Substitutions in a minibinder against a HybE family chaperone

The target is a [NiFe] hydrogenase assembly chaperone of the HybE family, from Pseudomonadota.

Target sequence: MLLIHERDPAALVASAYRRIERERMAGLPVHNEELAVETVGFQRWADHWLGIVIAPWCMSLLLLPGSAGTWIAATENARIFHRFPAGDFAFLGSEEPEIGEYQSCALFSPMSQFASQSDAVLTAHAALLALIRAPEEPASQLAQKALSSPARRKFLTGNA

Starting binder sequence: DEEIKEFQKVLKQIMKGLLPFLRKYEKKIEKGEADEEDEEEILEAVRLFLRAFNRFENMYYKAMNR

Predicted complex (target, then binder):
């Protein structure tokens, strides 16, 4: 079922993943007992919602529909690539009653490398920012780039 | 398949280095000592991981769809 989210879906995502934990994941070897379900940084991304869910078994980028007109549904087991400043990332389609159809890209699965919730949250925050924020050139790189320009180098050195 | 295993090792090595680096940054924030340069270092380190992850996904996809 396709649900269009007009508001931040983070609370619904958390509700869905806590239910998945209770019904499907609790007691499994992949379940990291030091972690809990938590959402990070859900925001509008173009016409849709982008964020990260932390779960005891995975950390995933999630895309949820914000508009029916531009949402490209993923067929079961088919990849859809989404372009971000950090590159193209493959997403798989999923569906849960609380949130309807959505797409996910697992950045970490399993989560054994995370010893604490704060490690996971910090990583999720950093990953999301690095994904969507275009790299800025540092002032030193801009100065070095200016010196490497033929016209600018000529001006700065006084060489014709 | 051997190329896939080598990339998985690279991702694992990057991840092994990433967490201590992130924890160090978090401690700076807690002390009020973090600055814009520290944030840029963190983002650049995470971008390295994301670029490696993206290359791995591309290789895996090609291998599955030969």
């Amino acid at each position: 079922m396709l649900l269009i989210h007009e508001r931040d879906p983070a609370a619904l995502v958390a509700s869905a993943y806590r239910r998945i934990e209770r019904e499907r994941m609790a007691g499994l070897p992949v379940h990291n007992e030091e972690l809990a379900v938590e959402t990070v940084g859900f925001q509008r991304w173009a016409d849709h919602w982008l964020g990260i869910v932390i779960a005891p078994w995975c950390m995933s980028l999630l895309l949820l529909p914000g508009s029916a007109g531009t949402w490209i549904a993923a067929t079961e087991n088919a990849r859809i690539f989404h372009r971000f400043p950090a590159g193209d990332f493959a997403f798989l389609g999923s569906e849960e009653p609380e949130i309807g159809e959505y797409q996910s890209c697992a950045l970490f699965s399993p989560m054994s490398q995370f010893a604490s919730q704060s490690d996971a949250v910090l990583t999720a925050h950093a990953a999301l920012l690095a994904l969507i924020r275009a790299p800025e050139e540092p002032a030193s790189q801009l100065a070095q780039k200016a010196l490497s320009s033929p016209a600018r180098r000529k001006f700065l050195t006084g060489n014709a | 398949d051997e190329e896939i295993k080598e990339f998985q090792k690279v991702l694992k090595q990057i991840m092994k280095g990433l967490l201590p680096f992130l924890r160090k940054y978090e401690k700076k924030i807690e002390k009020g000592e973090a600055d814009e340069e520290d944030e840029e270092e963190i983002l650049e380190a995470v971008r390295l991981f994301l670029r490696a992850f993206n290359r791995f996904e591309n290789m895996y996809y090609k291998a599955m769809n030969r």

All structures and outcomes here come from computed predictions, and no affinity has been measured.

1. The first mutant changes tyrosine 61 to leucine in the binder's second helix, where the ring rests against target Arg79. Predicted binding holds steady, so the starting design remains the incumbent, the best so far, on which each mutant is built. Leucine touches target Arg79 and Phe81, suggesting that an aliphatic side chain can serve here.

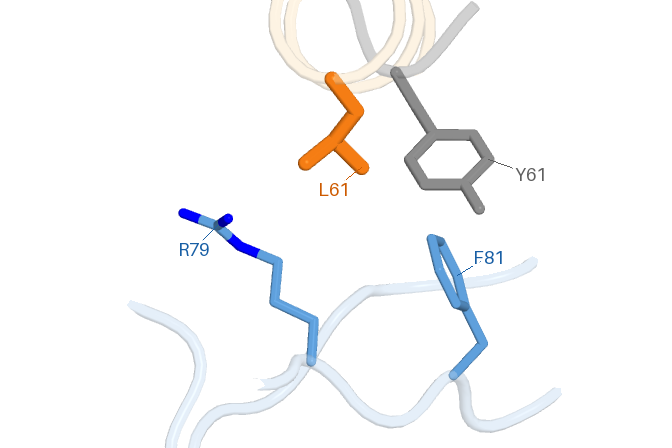
Tyrosine 61 to leucine beside target Arg79 and Phe81, with the old side chain gray, the new one orange and target residues blue. In every panel, a dashed line is a polar contact in that particular model; some don't hold up in repeat predictions, and the text doesn't count them.

2. In the second helix, phenylalanine 53 to histidine replaces a ring lying against target Phe89, Cys105 and Leu107, while lysine 62 to aspartate alters a residue without stable contacts. With both in place, the binder is predicted to outperform the incumbent and succeeds it. His53 still touches target Leu107 and hydrogen-bonds to the Ala106 backbone, while Asp62 forms a salt bridge with target Arg79. Either new polar pairing could explain the gain.

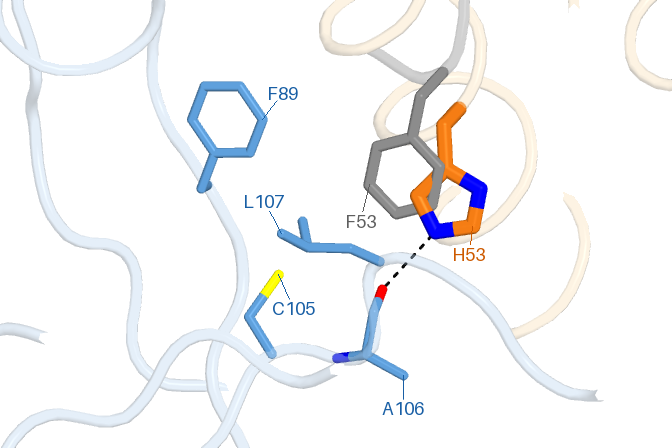
Phenylalanine 53 to histidine among target Phe89, Cys105, Ala106 and Leu107.

3. Leucine 22 to arginine and arginine 23 to lysine alter first-helix contacts with target Leu122 and Thr123, and with Asp119, respectively. In the second helix, glutamate 40 to phenylalanine removes a charge near target Glu136, and phenylalanine 49 to tryptophan enlarges a ring against target Phe108. The set greatly weakens predicted binding. No reliable complex emerges, though placing a charge against target Leu122 is a plausible liability.

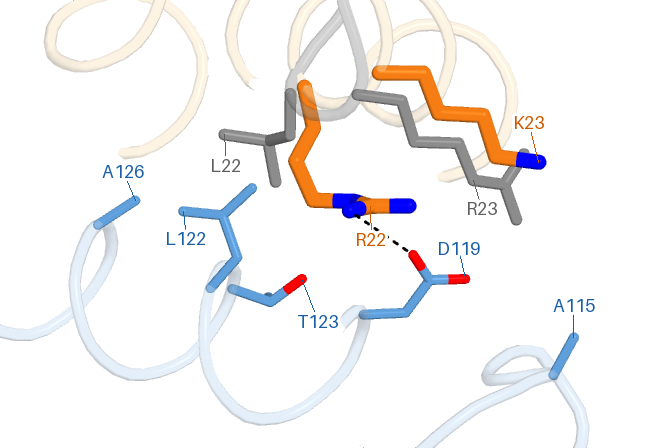
Leucine 22 to arginine and arginine 23 to lysine near target Asp119, Leu122 and Thr123.

4. This mutant combines methionine 15 to tryptophan, arginine 47 to tryptophan, asparagine 54 to tryptophan and aspartate 62 to tyrosine. The first-helix methionine touches target Phe108 and Phe114; the others hold the backbone at Ala130 and Arg133, the backbone at Asp88, and the Arg79 side chain, respectively. Owing to these substitutions, the modelled complex weakens sharply. Its arrangement is uncertain, but four large rings may crowd the interface while sacrificing polar bonds.

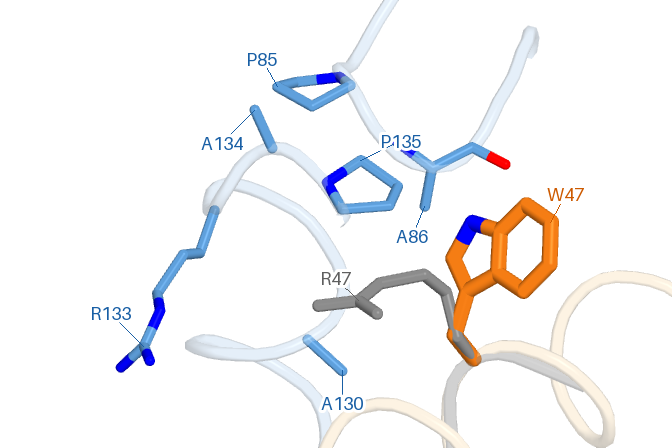
Arginine 47 to tryptophan, overlaid on the incumbent's pose, near target Ala130, Arg133 and Pro135.

5. Leucine 19 to valine shortens a first-helix contact with target Phe114 and Asp119, and leucine 43 to phenylalanine enlarges a second-helix contact with Leu129, Ala130 and Arg133. Arginine 51 to histidine and aspartate 62 to glutamate alter the partners of the target's Ala86 backbone and Arg79. Calculations indicate that the combination strongly disfavors complex formation. Without a trustworthy pose, the cause remains unassigned.

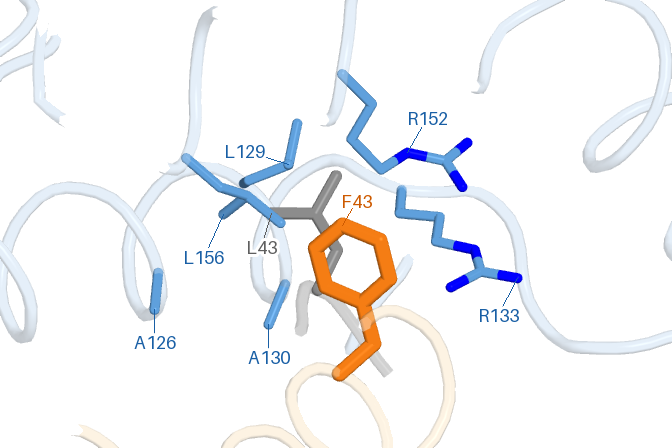
Leucine 43 to phenylalanine near target Leu129, Ala130 and Arg133.

6. Leucine 19 to isoleucine, beside target Phe114 and Asp119, accompanies phenylalanine 49 to tyrosine, against Phe108, and asparagine 54 to aspartate, at Asp88 and Phe89. Valine also replaces the noncontacting tyrosine 60. Once these are introduced, the predicted interaction strengthens, and the mutant becomes the incumbent. In a shifted pose, Ile19 meets target Gln113 and Phe114, while Tyr49 and Asp54 hydrogen-bond to the target backbone at Leu107 and Ala90. Polar groups that satisfy the target's strands may help, although no substitution is isolated.

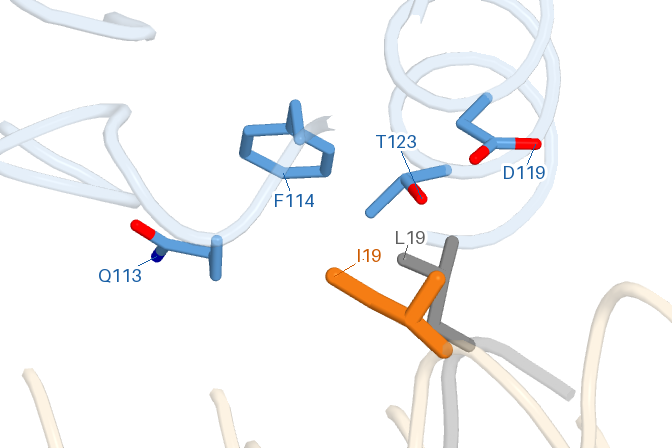
Leucine 19 to isoleucine near target Gln113, Phe114 and Asp119.

7. Isoleucine 19 to proline alters the contact with target Gln113 and Phe114, and glutamate 40 to valine changes a residue now without a stable partner. The predicted verdict is poorer binding. Pro19 keeps only target Phe114, and Val40 grazes target Glu136. Proline lacks a backbone amide hydrogen and may disturb the first helix.

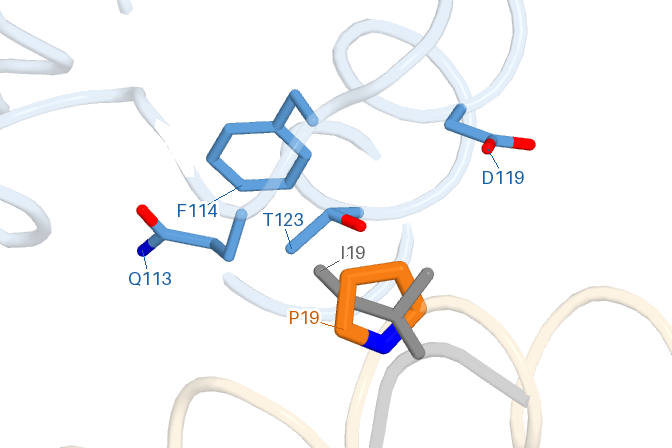
Isoleucine 19 to proline near target Gln113 and Phe114.

8. Isoleucine 19 to serine, at the same site, is paired with leucine 50 to lysine, where the second helix meets target Phe89, Leu107 and Ala127. With these in place, the binder is expected to fall far short of the incumbent. No dependable pose results. Serine offers little nonpolar surface, and lysine would probably bury a charge in a hydrophobic patch.

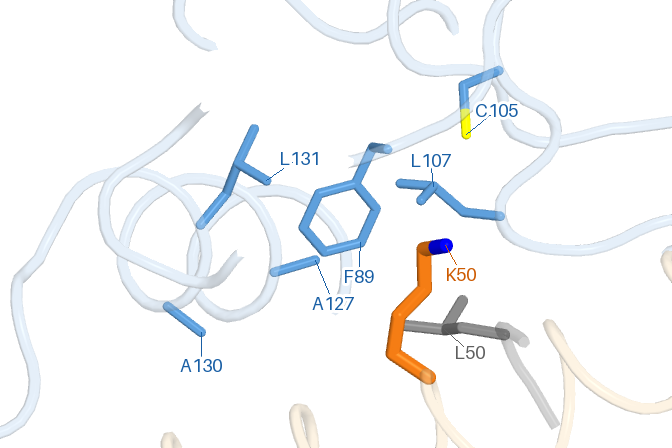
Leucine 50 to lysine among target Phe89, Leu107 and Ala127.

9. Tyrosine 25 to methionine changes a noncontacting first-helix residue, and glutamate 39 to aspartate shortens the salt-bridge partner of target Arg133. Leucine 43 to proline and leucine 50 to phenylalanine alter the packing around target Ala130 and Phe89, respectively. Together they severely weaken predicted binding. The complex cannot be placed with confidence; proline may distort the second helix, and phenylalanine may not fit the leucine's space.

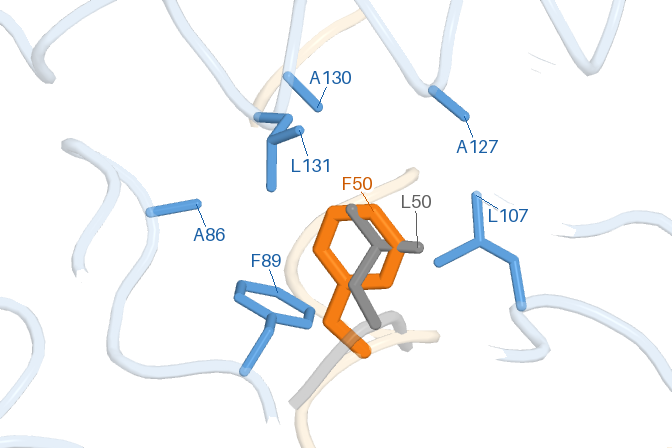
Leucine 50 to phenylalanine near target Phe89, Leu107 and Ala127.

10. Glutamate 26 to aspartate, against target Leu122, joins the peripheral glutamate 37 to glutamine and glutamate 40 to aspartate. Aspartate 54 to tyrosine replaces the group bonded to the target's Ala90 backbone. Owing to this set, the computed complex weakens greatly. Tyr54 lies against target Phe81, Asp88 and Phe89, but the backbone bond disappears, the pose shifts and Asp62 loses target Arg79. Added aromatic contact apparently fails to repay these losses.

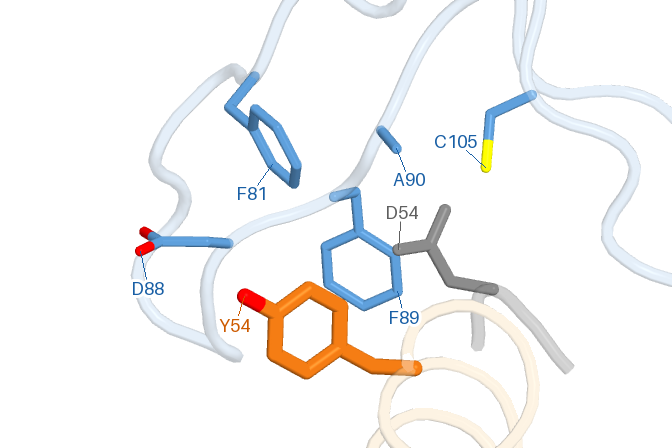
Aspartate 54 to tyrosine near target Phe81, Asp88, Phe89 and Ala90.

11. Methionine 15 to alanine trims a contact with target Phe108 and Gln113, and leucine 22 to isoleucine reshapes one with Leu122 and Thr123. Glutamate 44 to asparagine changes a noncontacting residue, and asparagine 58 to glutamine lengthens a hydrogen-bond partner of target Arg79. Calculations indicate that these favor complex formation, giving a new incumbent. Ala15 retains target Phe108, Ile22 and Gln58 keep their partners, and Glu40 and Arg47 gain bonds to the target backbone at Glu136 and Arg133. The helices may seat better, though the credit cannot be divided.

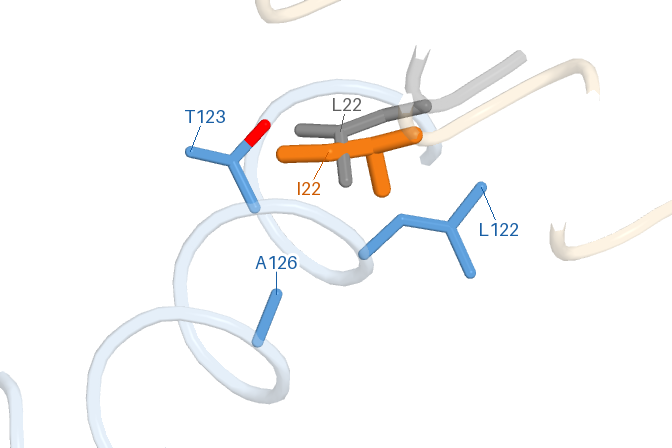
Leucine 22 to isoleucine beside target Leu122, Thr123 and Ala126.

12. Four second-helix substitutions follow: glutamate 36 to arginine near target Glu136, leucine 43 to phenylalanine at Leu129, Ala130 and Arg133, aspartate 54 to tyrosine at Phe89 and Ala90, and glutamine 58 to methionine at Arg79. Once they are introduced, the predicted interaction weakens drastically. The pose shifts, Tyr54 and Met58 trade hydrogen bonds for packing on target Phe81, and Phe43 and Glu39 both lose target Arg133. Lost polar anchors probably outweigh the relief of charge repulsion at position 36.

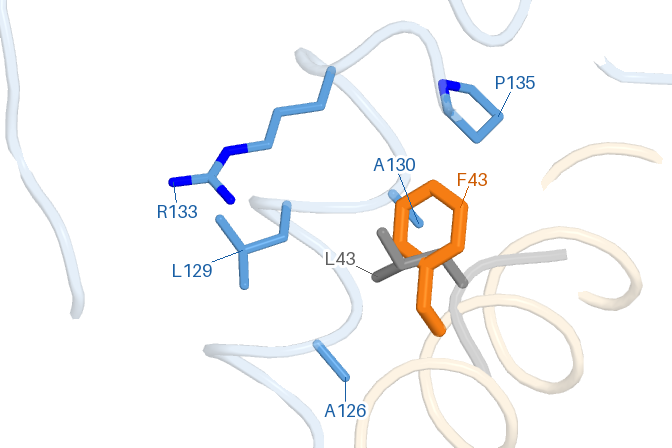
Leucine 43 to phenylalanine near target Leu129, Ala130 and Arg133.

13. Lysine 12 to aspartate, barely reaching target Ser112, and the noncontacting isoleucine 14 to methionine alter the first helix. Arginine 51 to glycine and tyrosine 61 to phenylalanine remove groups bonded to the target backbone at Ala86 and Asn77. The predicted verdict is much poorer binding. Neither Gly51 nor Phe61 keeps a stable contact. Since leucine was tolerated at 61 earlier, losing Arg51 to helix-destabilizing glycine may matter more than losing the hydroxyl.

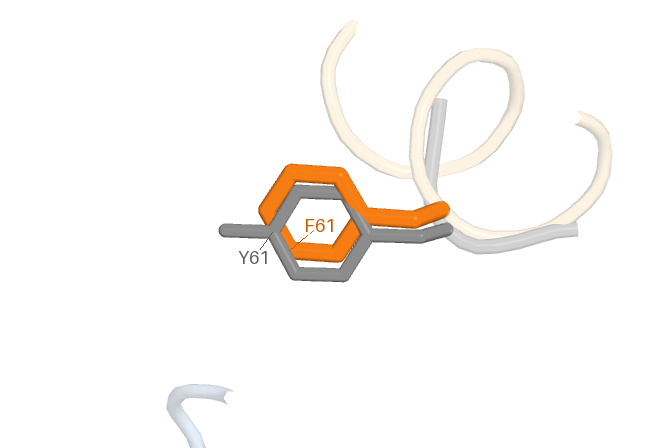
Tyrosine 61 to phenylalanine, with the old binder overlaid on the new pose and no target residue near enough to draw.

14. Lysine 12 to histidine and glutamate 57 to methionine change marginal contacts with target Ser112 and Ala106. Arginine 23 to tyrosine removes the salt bridge to target Asp119, and leucine 43 to asparagine puts an amide against Leu129, Ala130 and Arg133. With these in place, the modelled binder substantially underperforms the incumbent. His12 reaches target Gln113, but Tyr23 and Asn43 only brush the target, suggesting that both charge pairing and nonpolar packing are missed.

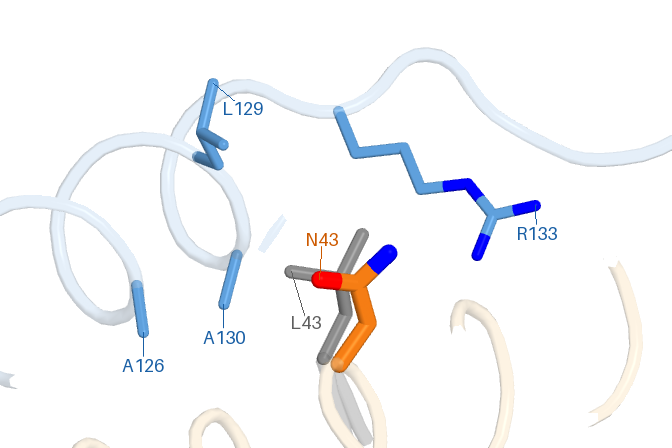
Leucine 43 to asparagine near target Leu129, Ala130 and Arg133.

15. The noncontacting glutamine 8 to leucine accompanies glutamate 26 to phenylalanine at target Leu122, arginine 51 to asparagine at Ala86, and tyrosine 61 to tryptophan at Asn77, Arg79 and Leu92. The combination weakens predicted binding. Phe26 adds target His125 and Trp61 rests on target Ala78 and Arg79, but positions 51 and 61 lose their backbone bonds. Asparagine is probably too short to stand in for arginine.

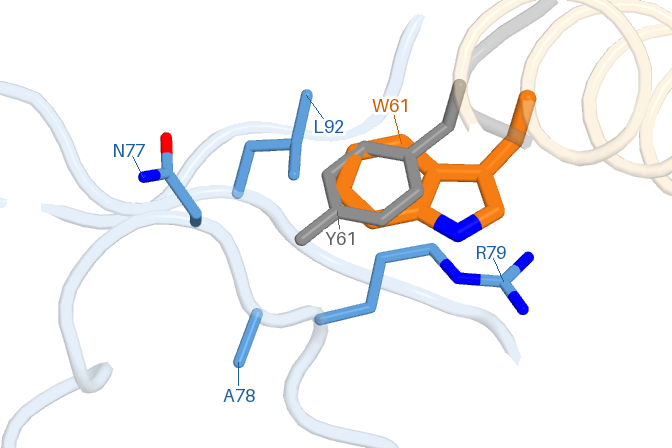
Tyrosine 61 to tryptophan near target Asn77, Ala78, Arg79 and Leu92.

16. Alanine 15 to lysine adds a charge beside target Phe108, and glutamate 39 to lysine reverses the charge paired with target Arg133. Owing to the pair, the predicted complex weakens. Lys15 still touches the ring, while Lys39 faces a like charge. Binder Glu36 and Glu40 take over salt bridges to target Arg133, which may cushion the loss.

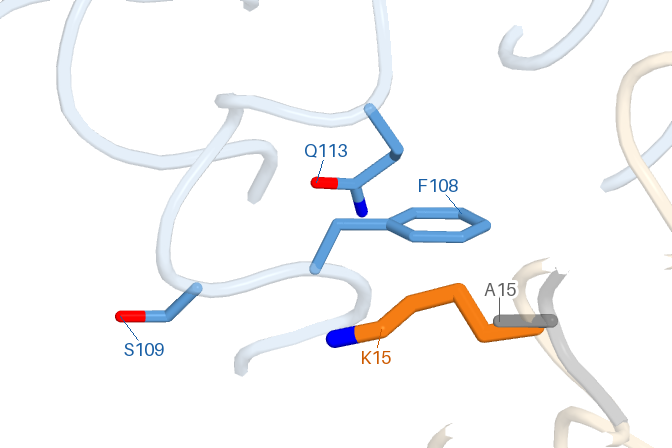
Alanine 15 to lysine near target Phe108, Ser109 and Gln113, with the old binder overlaid on the new pose.

17. Lysine 12 to threonine and alanine 15 to leucine lie near target Ser112 and Phe108. Arginine 47 to valine removes bonds to the target backbone at Ala130 and Arg133, and glutamine 58 to tryptophan removes one to Arg79. Calculations indicate that the set strongly disfavors complex formation. Thr12, Leu15 and Trp58 all broaden their packing, but Val47 touches only target Ala86 and Ala130. Extra surface again seems a poor exchange for hydrogen bonds.

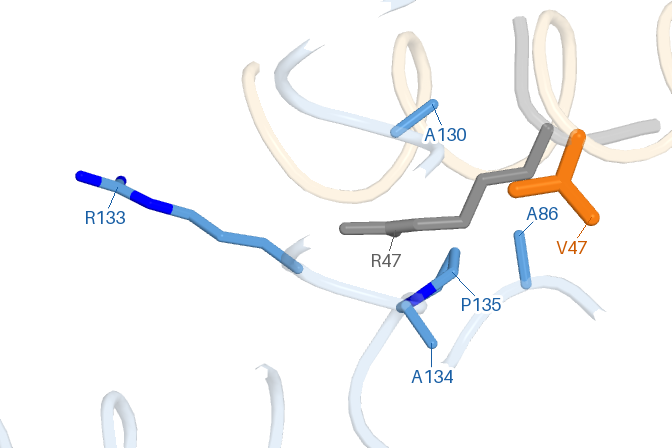
Arginine 47 to valine near target Ala86, Ala130, Arg133 and Pro135.

18. Aspartate 54 to phenylalanine alone replaces the residue that touches target Phe89 and bonds to the Ala90 backbone. Once it is introduced, the predicted interaction weakens greatly. Phe54 contacts target Phe81, Asp88 and Phe89, but the pose shifts, and positions 40, 54 and 61 lose their bonds to the target backbone. This isolated result, consistent with the tyrosine and tryptophan mutants, suggests that the site needs a small polar residue.

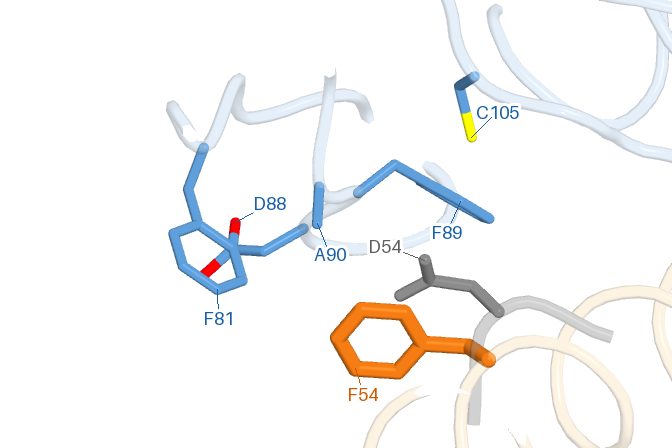
Aspartate 54 to phenylalanine near target Phe81, Asp88, Phe89 and Ala90.

19. Aspartate 38 to glutamate lengthens a second-helix residue with no stable target contact. The predicted verdict is improved binding, and the mutant becomes the incumbent. Glu38 also stays clear of the target, while binder Lys12 gains a hydrogen bond to target Ser112 and Lys16 meets target Gln113. Local contacts do not explain the gain, though glutamate's greater helix propensity may contribute.

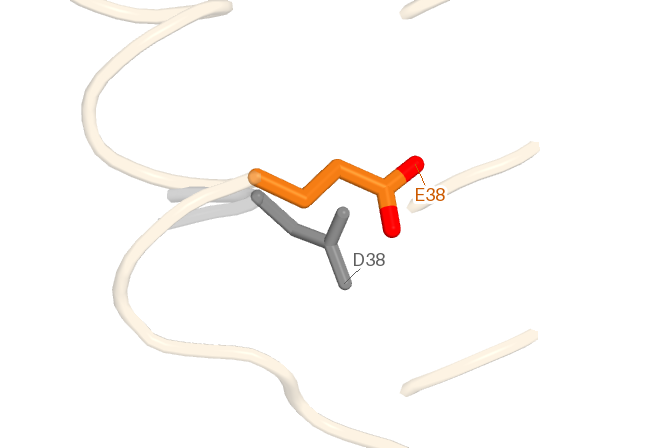
Aspartate 38 to glutamate, with no target residue near enough to draw.

The best design carries the substitutions of mutants 2, 6, 11 and 19, and is predicted to bind far better than the start, with a confidently modelled interface.

Final binder sequence: DEEIKEFQKVLKQIAKGLIPFIRKYEKKIEKGEADEEEEEEILNAVRLYLRAHDRFEQMVYDAMNR

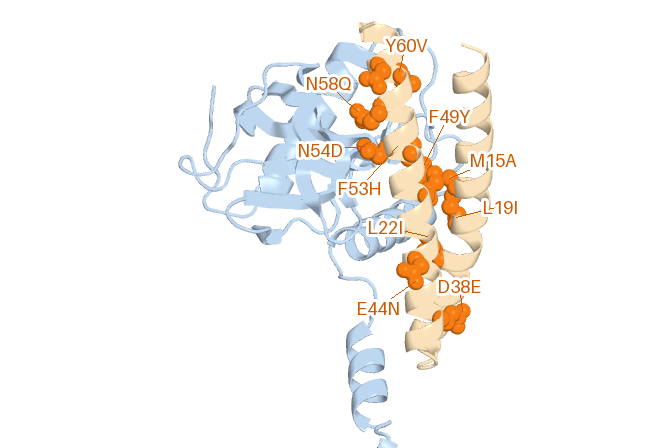
The final complex, with the target pale blue, the binder pale orange and side chains that differ from the start as orange spheres.

For this target, the predictions favor an aliphatic core: binder Ile19 against target Phe114, Ile22 against Leu122, and Leu43, Val46 and Leu50 along the helix bearing Ala127 and Ala130, with little Ala15 beside Phe108. Around it they favor side chains that hydrogen-bond to the target backbone, namely Arg47, Tyr49, Arg51, His53 and Asp54. Complementary charges complete the interface, with binder Arg23, Glu39 and Asp62 facing target Asp119, Arg133 and Arg79, the last also held by Gln58.

The clearest predicted liability is an aromatic ring at binder position 54. Because other losses come from combined substitutions, the remaining cautions are more tentative: avoid proline or glycine within the helices, charged, polar or bulkier residues in the core, a positive charge at 39, and trading polar anchors for extra packing.